The starting design was a nanobody modelled against a type IV Mrr restriction endonuclease domain-containing protein from Streptomyces.

Target sequence: MYASVDDVITALGRGGFDCKVTLRNENKFGSDATCEVQHRQTTVYNKISVLSTSRFSRDEVGDSIATGRRAYGQTFVAAGNWFIWVSPSVYAHDMAAALPGSVVLEPLPLKEK

Starting nanobody: QVQLVESGGGLVQPGRSLRLSCAASGYTLGMDFLAWYRQAPGKQRELVASIFGDERTRYADSVKGRFTISRDNGKNTVYLQMNSLKPEDTAVYYCNVWGLYYWGQGTQVTVSS

Computed backbone of the complex, before any changes:
């Protein structure tokens, strides 16, 4: 569990990914940041979101991720109260390997009715 | 703190155009999934158009070729250009930042003779 986007960024750094922050947001719902990693001669974007545990349950975090997986067909790296959208998504497993306790969550099919 | 304010709606004749704007404050747009949804009376809110942090766009079949989503990060704003409007486009239009529990207040679009 991480309290902030900086904890996630530090963990990526320990895993060999220097993720340079280009944008930050913080508000009552949590914090997020976009950071960039140079990996395999390409720029890998990480949109990191850390949600407030005082405002969101685990189920609410899961529901938000599920919308991204279903409606937008995206892959995420997630654990606890945080998740990362990795672009290009082919590198999501590489980022997850640097983040102990994380899982890669593949796209979900659209719900039937 | 965080606000999304839609504007640009109105009453127009079929075949005319409108441009909707969604101005964000207290949150800086970056590698976000941004979307326009609409809700007609008695219907569920439906996704109209989305623009990804990597500039990819997606449209509902009912609006393809007529609507264009765009963003201007310098103005922290998302746009929806709506051309060739039809009575079926009548709805309240909302902008949304995915992954966060932020919705605008909505702007009414009415297409009627």

Its CDR1 lay across the target's strands, where binder Asp32 formed a salt bridge with target Lys47. Binder Phe33, Tyr37, Ser50 and Phe52 gathered around target Tyr72, while Trp98 of CDR3 lay against the helix bearing that tyrosine. Residues are numbered sequentially along each chain, not by an antibody scheme.

All structures and binding effects described here were computed, and none was measured. Each variant was compared with the parent, the best design up to that point.

## Variant 1

G99L, in CDR3, was predicted to improve binding. Glycine had only grazed target Leu51 and Phe83, whereas leucine packed against Phe83, probably covering hydrophobic surface that glycine could not. Binder Arg58 also gained a hydrogen bond to the backbone of target Ala71. This variant became the parent.

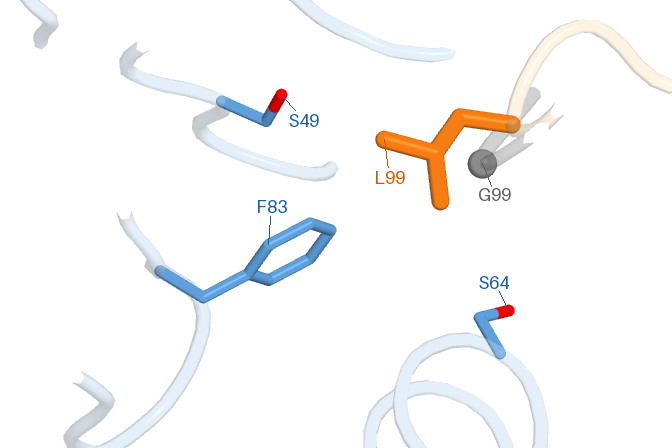
G99L near target Ser49, Ser64 and Phe83, with the old side chain gray, the new one orange and target residues blue. The close-ups each come from a single predicted structure, whose polar contacts are dashed; the discussion ignores those that don't recur across predictions.

## Variant 2

Together, M31G, S50V and Y102F improved predicted binding and were retained. Gly31 in CDR1 gave up methionine's packing on target Thr34, Tyr45 and Lys47, and Phe102 in CDR3 lost contact with target Phe29. Val50 in CDR2 stayed against target Tyr72, now joined by framework Leu47. That added packing may have helped, but no substitution could be credited individually.

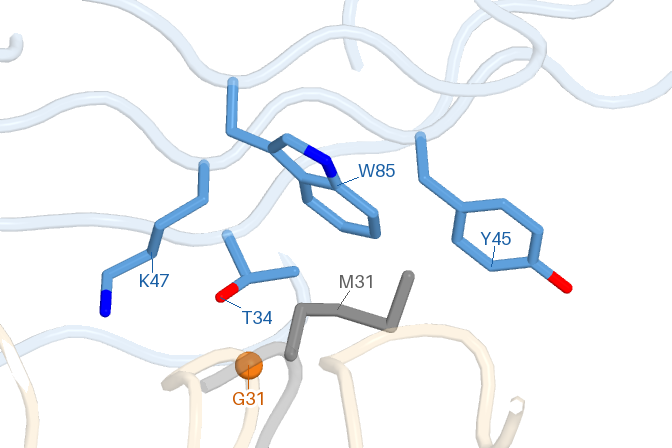
M31G beside target Thr34, Tyr45, Lys47 and Trp85.

## Variant 3

The combination of Y27R, G30I and G53E was predicted to impair binding. In CDR1, Arg27 replaced a hydrogen bond to target Asp32 with a salt bridge, though near the like-charged target Lys47. Neither Ile30 nor Glu53 found substantial contact. The pose shifted, and binder Phe33 lost its packing on target Gln74 and Phe76. The parent was kept.

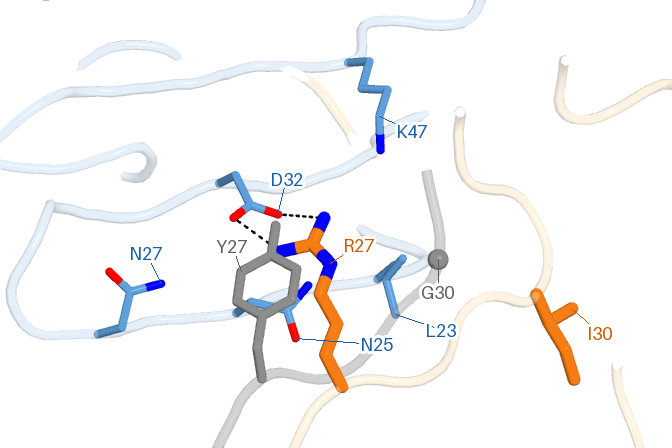
Y27R and G30I near target Leu23, Asn25, Asp32 and Lys47.

## Variant 4

Predicted binding declined with D54N and W98Y, and the pair was discarded. Asn54 in CDR2 preserved aspartate's packing on target Tyr45 and Trp85 and its hydrogen bond to Ser87. Tyr98 kept tryptophan's contacts with the helix but no longer reached target Phe83. The lost charge or the smaller ring could have been responsible.

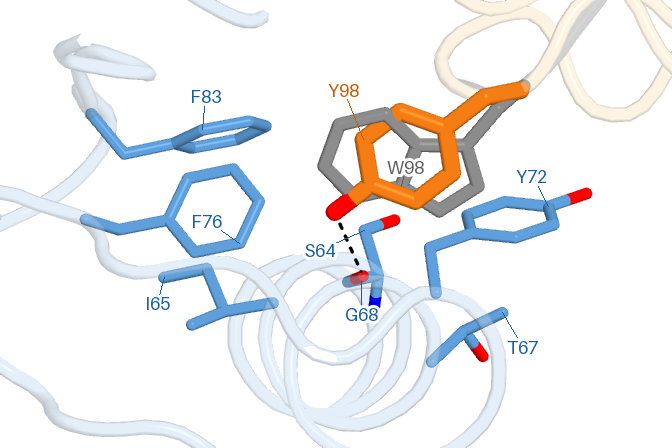
W98Y beside target Ser64, Thr67, Gly68, Tyr72, Phe76 and Phe83.

## Variant 5

T28L, D32V and D54G were predicted to impair binding severely and were dropped. Leu28 reproduced threonine's contacts with target Leu23 and Asn25. Val32, however, could not form the salt bridge to target Lys47, and Gly54 lost aspartate's contacts with target Tyr45, Trp85 and Ser87. Removing both carboxylates was a plausible cause, although several contacts with target Tyr72 also disappeared.

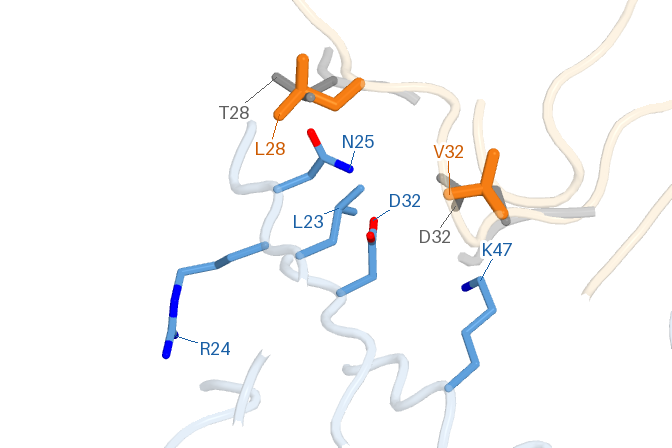
T28L and D32V near target Leu23, Asn25, Asp32 and Lys47.

## Variant 6

Pairing Y27R with G53L was predicted to improve binding, giving a new parent. Arg27 again formed a salt bridge with target Asp32. In CDR2, Leu53 packed on target Thr34 and Trp85, where glycine had hardly touched, and binder Gly31 gained a backbone hydrogen bond to target Lys47. Since Arg27 had also appeared in variant 3, the comparison suggested that leucine suited this aromatic surface better than glutamate, though the absence of Ile30 may also have mattered.

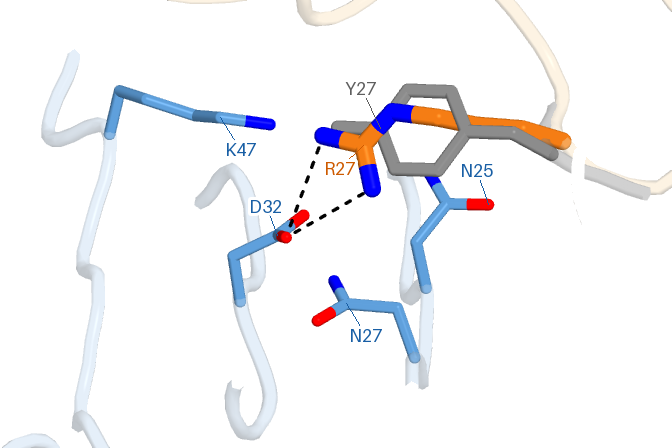
Y27R beside target Asn25, Asn27, Asp32 and Lys47.

## Variant 7

A large loss of predicted binding followed L53F and F102L, so neither was kept. Phe53 held on to target Trp85 but lost Thr34, perhaps because a rigid ring fitted less well than branched leucine. Leu102 gave up the packing that phenylalanine had made on target Asn27 in this parent. Binder Tyr37 and Leu47 also lost their contacts with target Tyr72.

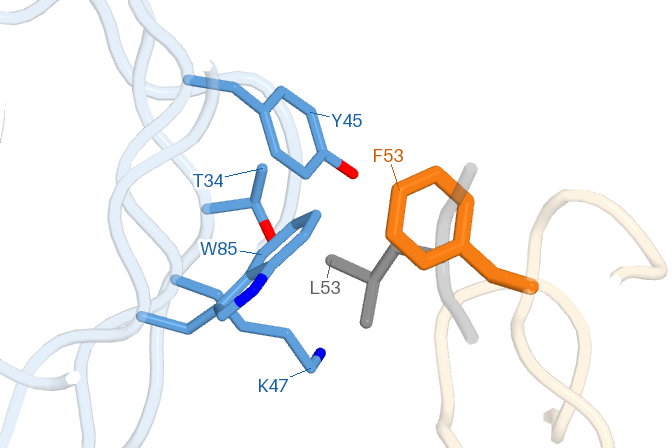
L53F near target Thr34, Tyr45, Lys47 and Trp85.

## Variant 8

R27Y, W98F and Y101G were together predicted to impair binding greatly. No reliable pose emerged, and the parent stood. In that parent, Arg27 paired with target Asp32, Tyr101 made only glancing contacts, and Trp98 now packed on target Lys47 and Phe83 while hydrogen-bonding to Ser49. Phenylalanine could not supply that side-chain bond, but the cause remained uncertain.

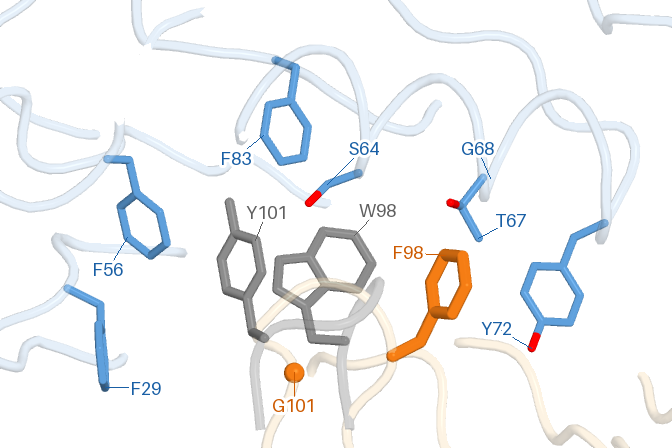
W98F and Y101G with target Phe29, Phe56, Ser64, Tyr72 and Phe83.

## Variant 9

With F33W and L99Y, predicted binding fell sharply, and the variant was set aside without a dependable pose. Binder Phe33 had packed on target Tyr72 and Trp85, while Leu99 had nestled among target Ser64, Tyr72, Phe76 and Phe83. Both replacements were larger, so crowding at one or both sites was a reasonable inference.

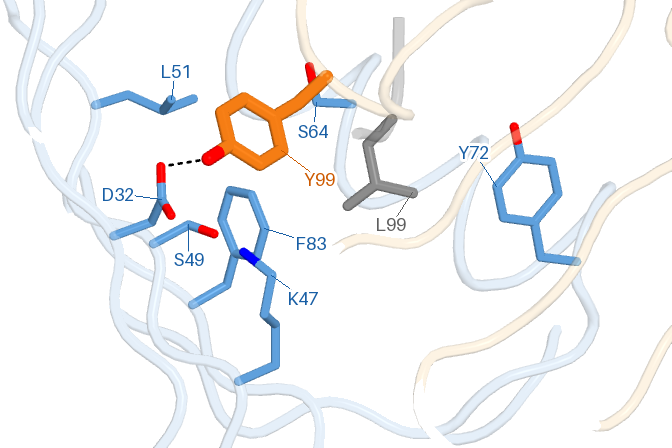
L99Y near target Ser64, Tyr72 and Phe83.

## Variant 10

The CDR2 pair V50S and D54N was predicted to impair binding markedly and was not retained. Ser50 stayed against target Tyr72 and added a hydrogen bond to the backbone of Ala71. Asn54, by contrast, lost aspartate's contacts with target Trp85 and Ser87. Suspicion fell on removing the aspartate, a feature shared with variants 4 and 5, although that change was never tested alone.

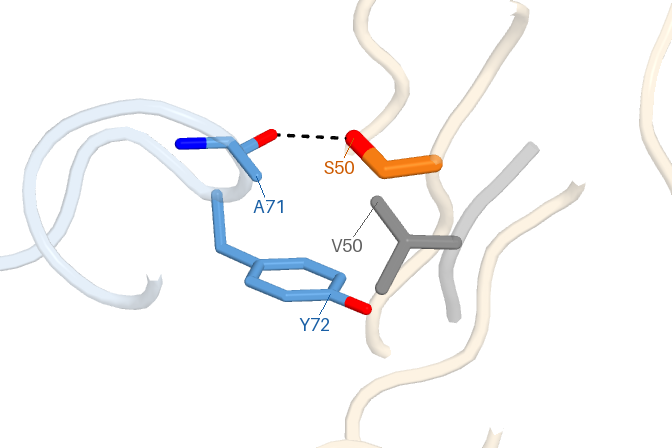
V50S beside target Ala71 and Tyr72.

## Variant 11

D32E and R58K greatly impaired predicted binding, leaving no trustworthy pose and the parent unchanged. Binder Asp32 had paired with target Lys47, while Arg58 had packed on target Tyr72 and hydrogen-bonded to its backbone. Both substitutions conserved charge, which suggested that side-chain length or hydrogen-bond geometry mattered at one site at least.

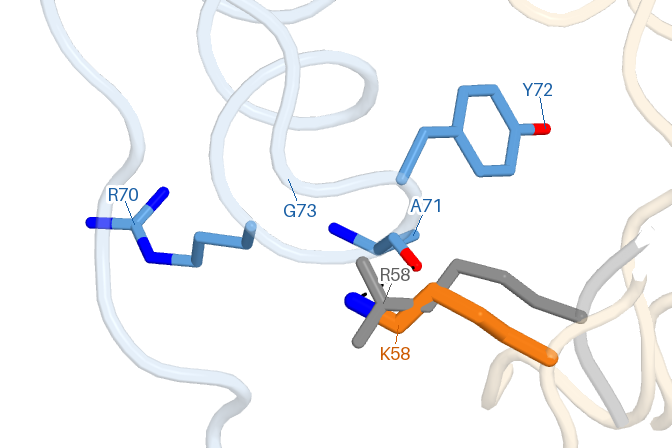
R58K near target Arg70, Ala71, Tyr72 and Gly73.

## Variant 12

On its own, F52N in CDR2 was predicted to impair binding and was rejected. Asparagine still packed on target Tyr72 and Gln74 and even added a hydrogen bond to Gln74. Elsewhere, binder Tyr37 and Leu47 lost their contacts with Tyr72, and Thr28 lost its bond to target Asn25. The new interactions apparently did not offset these losses.

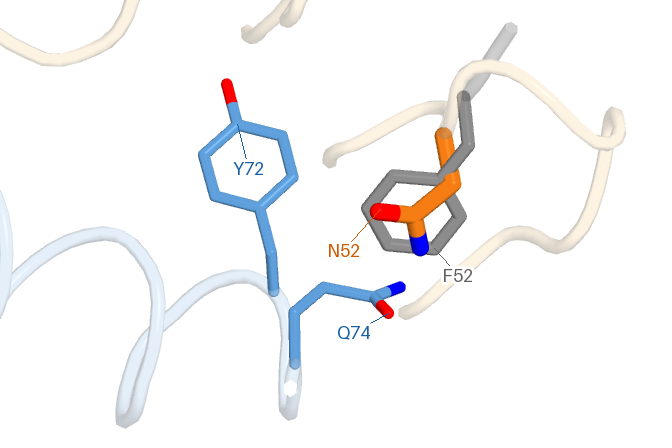
F52N beside target Tyr72 and Gln74.

## Variant 13

Combining V50S, F52T and W98Y was predicted to improve binding, and all three were carried forward. Ser50 again bonded to the backbone of target Ala71. Thr52 packed on target Gln74 and Trp85 in place of Tyr72 and Gln74. Tyr98 kept a hydrogen bond to target Ser49 and packed on target Asp32 and Lys47. V50S and W98Y had each fared poorly alongside D54N, which strengthened the case for aspartate without isolating the source of this gain.

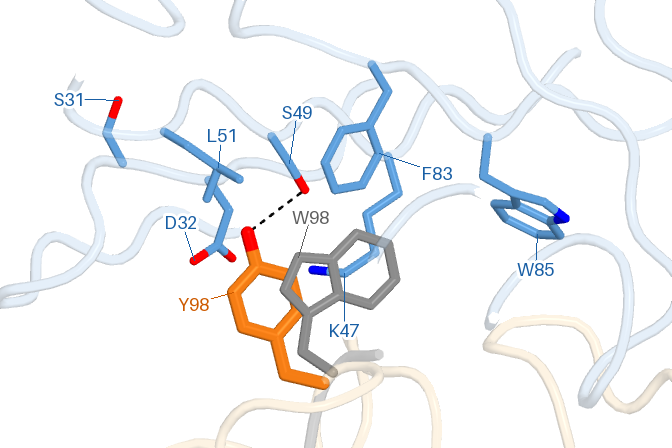
W98Y near target Asp32, Lys47, Ser49 and Phe83.

## Variant 14

S50W and Y59M, both in CDR2, were predicted to impair binding heavily and were abandoned. No credible pose was obtained. Tyr59 had only brushed target Leu110, whereas Ser50 sat directly against target Ala71 and Tyr72. A site that had accepted serine and valine probably lacked room for tryptophan.

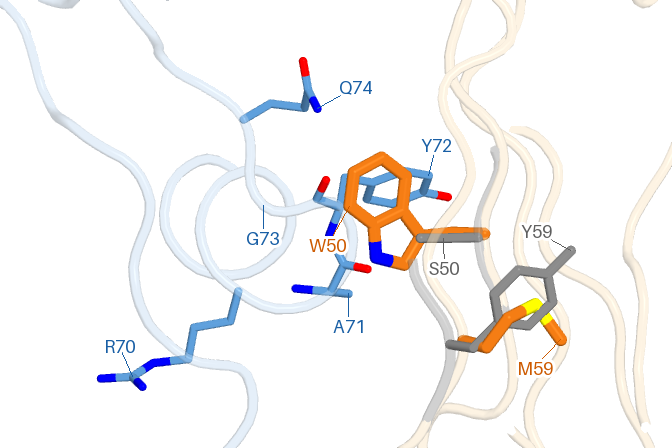
S50W and Y59M, laid onto the parent's pose, with target Arg70, Ala71, Tyr72 and Gln74.

## Variant 15

Predicted binding improved with L34V in CDR1 and Y101P in CDR3, and this variant became the parent. Both residues made fewer contacts than their predecessors, with Pro101 giving up tyrosine's interactions with target Phe29, Leu51 and Ser64. The backbone hydrogen bond to target Tyr72 passed from binder position 34 to Ala35, and Arg27 traded its salt bridge for a bond to the backbone of target Glu26. The loops may have settled more favorably, but the contacts alone did not explain the gain.

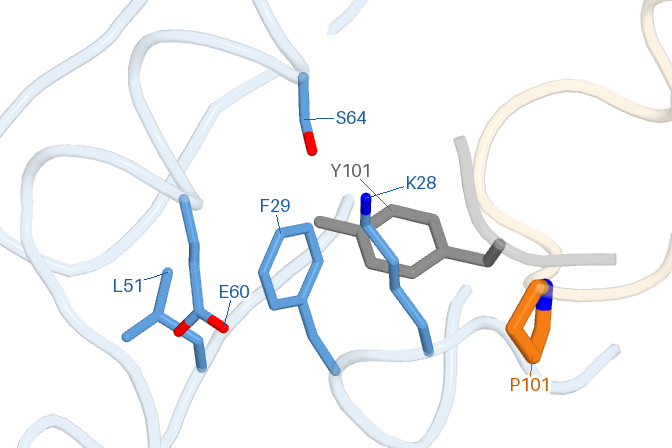
Y101P near target Lys28, Phe29, Leu51 and Ser64.

## Variant 16

D32N, I51N and L99V brought a steep fall in predicted binding and were discarded. Asn32 hydrogen-bonded to target Lys47, and position 51 remained marginal to the interface. Val99 still packed on target Ser64 and Phe83 but lost leucine's contact with Asn27 and its backbone bond to Lys28. The shorter side chain may have been costly, as may the lost charge or a polar residue at the normally inward-facing position 51.

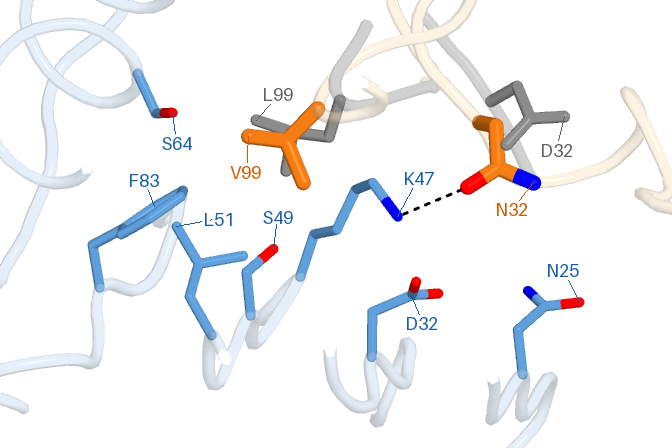
L99V and D32N near target Asp32, Lys47, Ser64 and Phe83.

## Variant 17

D32N with D54F was predicted to impair binding severely, so the parent remained. Asn32, like aspartate in this parent, scarcely touched target Lys47. Phe54 kept contact with target Trp85 but lost Tyr45 and the hydrogen bond to Ser87. The pose shifted, and binder Arg56 also let go of Ser87. A hydrophobic ring seemed a poor replacement at this partly polar site.

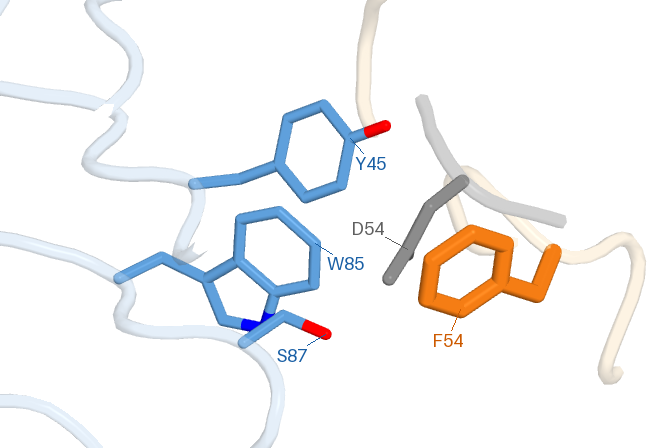
D54F beside target Tyr45, Trp85 and Ser87.

## What the target favored

Variant 15 was the best design overall, with a confidently modelled interface and far better predicted binding than the starting nanobody.

Final sequence: QVQLVESGGGLVQPGRSLRLSCAASGRTLGGDFVAWYRQAPGKQRELVASITLDERTRYADSVKGRFTISRDNGKNTVYLQMNSLKPEDTAVYYCNVYLLPFWGQGTQVTVSS

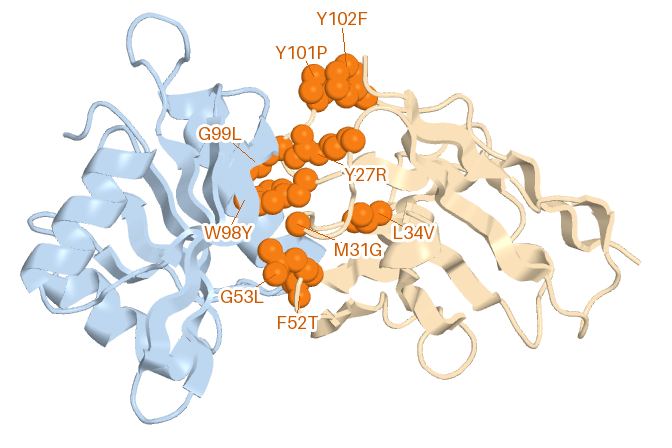
The whole final complex, with the target pale blue, the binder pale orange and side chains that differ from the start as orange spheres.

The predictions favored a binder that enclosed target Tyr72 with Phe33, Ala35, a small residue at position 50 and an aromatic one at 98. In the final model, Tyr98 lay along the helix and bonded to the backbone of target Ser64, while Ser50 and Arg58 bonded to the backbone of target Ala71 and Arg70, respectively. Leucine suited two aromatic patches, with position 99 on target Phe83 and position 53 on target Tyr45 and Trp85. Beside the latter, aspartate was preferred at 54, bonding to target Ser87.

The predictions disfavored larger rings at binder positions 33, 50, 53 and 99, and every variant that replaced binder Asp32, Asp54 or Arg58. Most of that evidence came from combined substitutions, so these preferences were inferences about individual sites, and they could depend on the surrounding residues.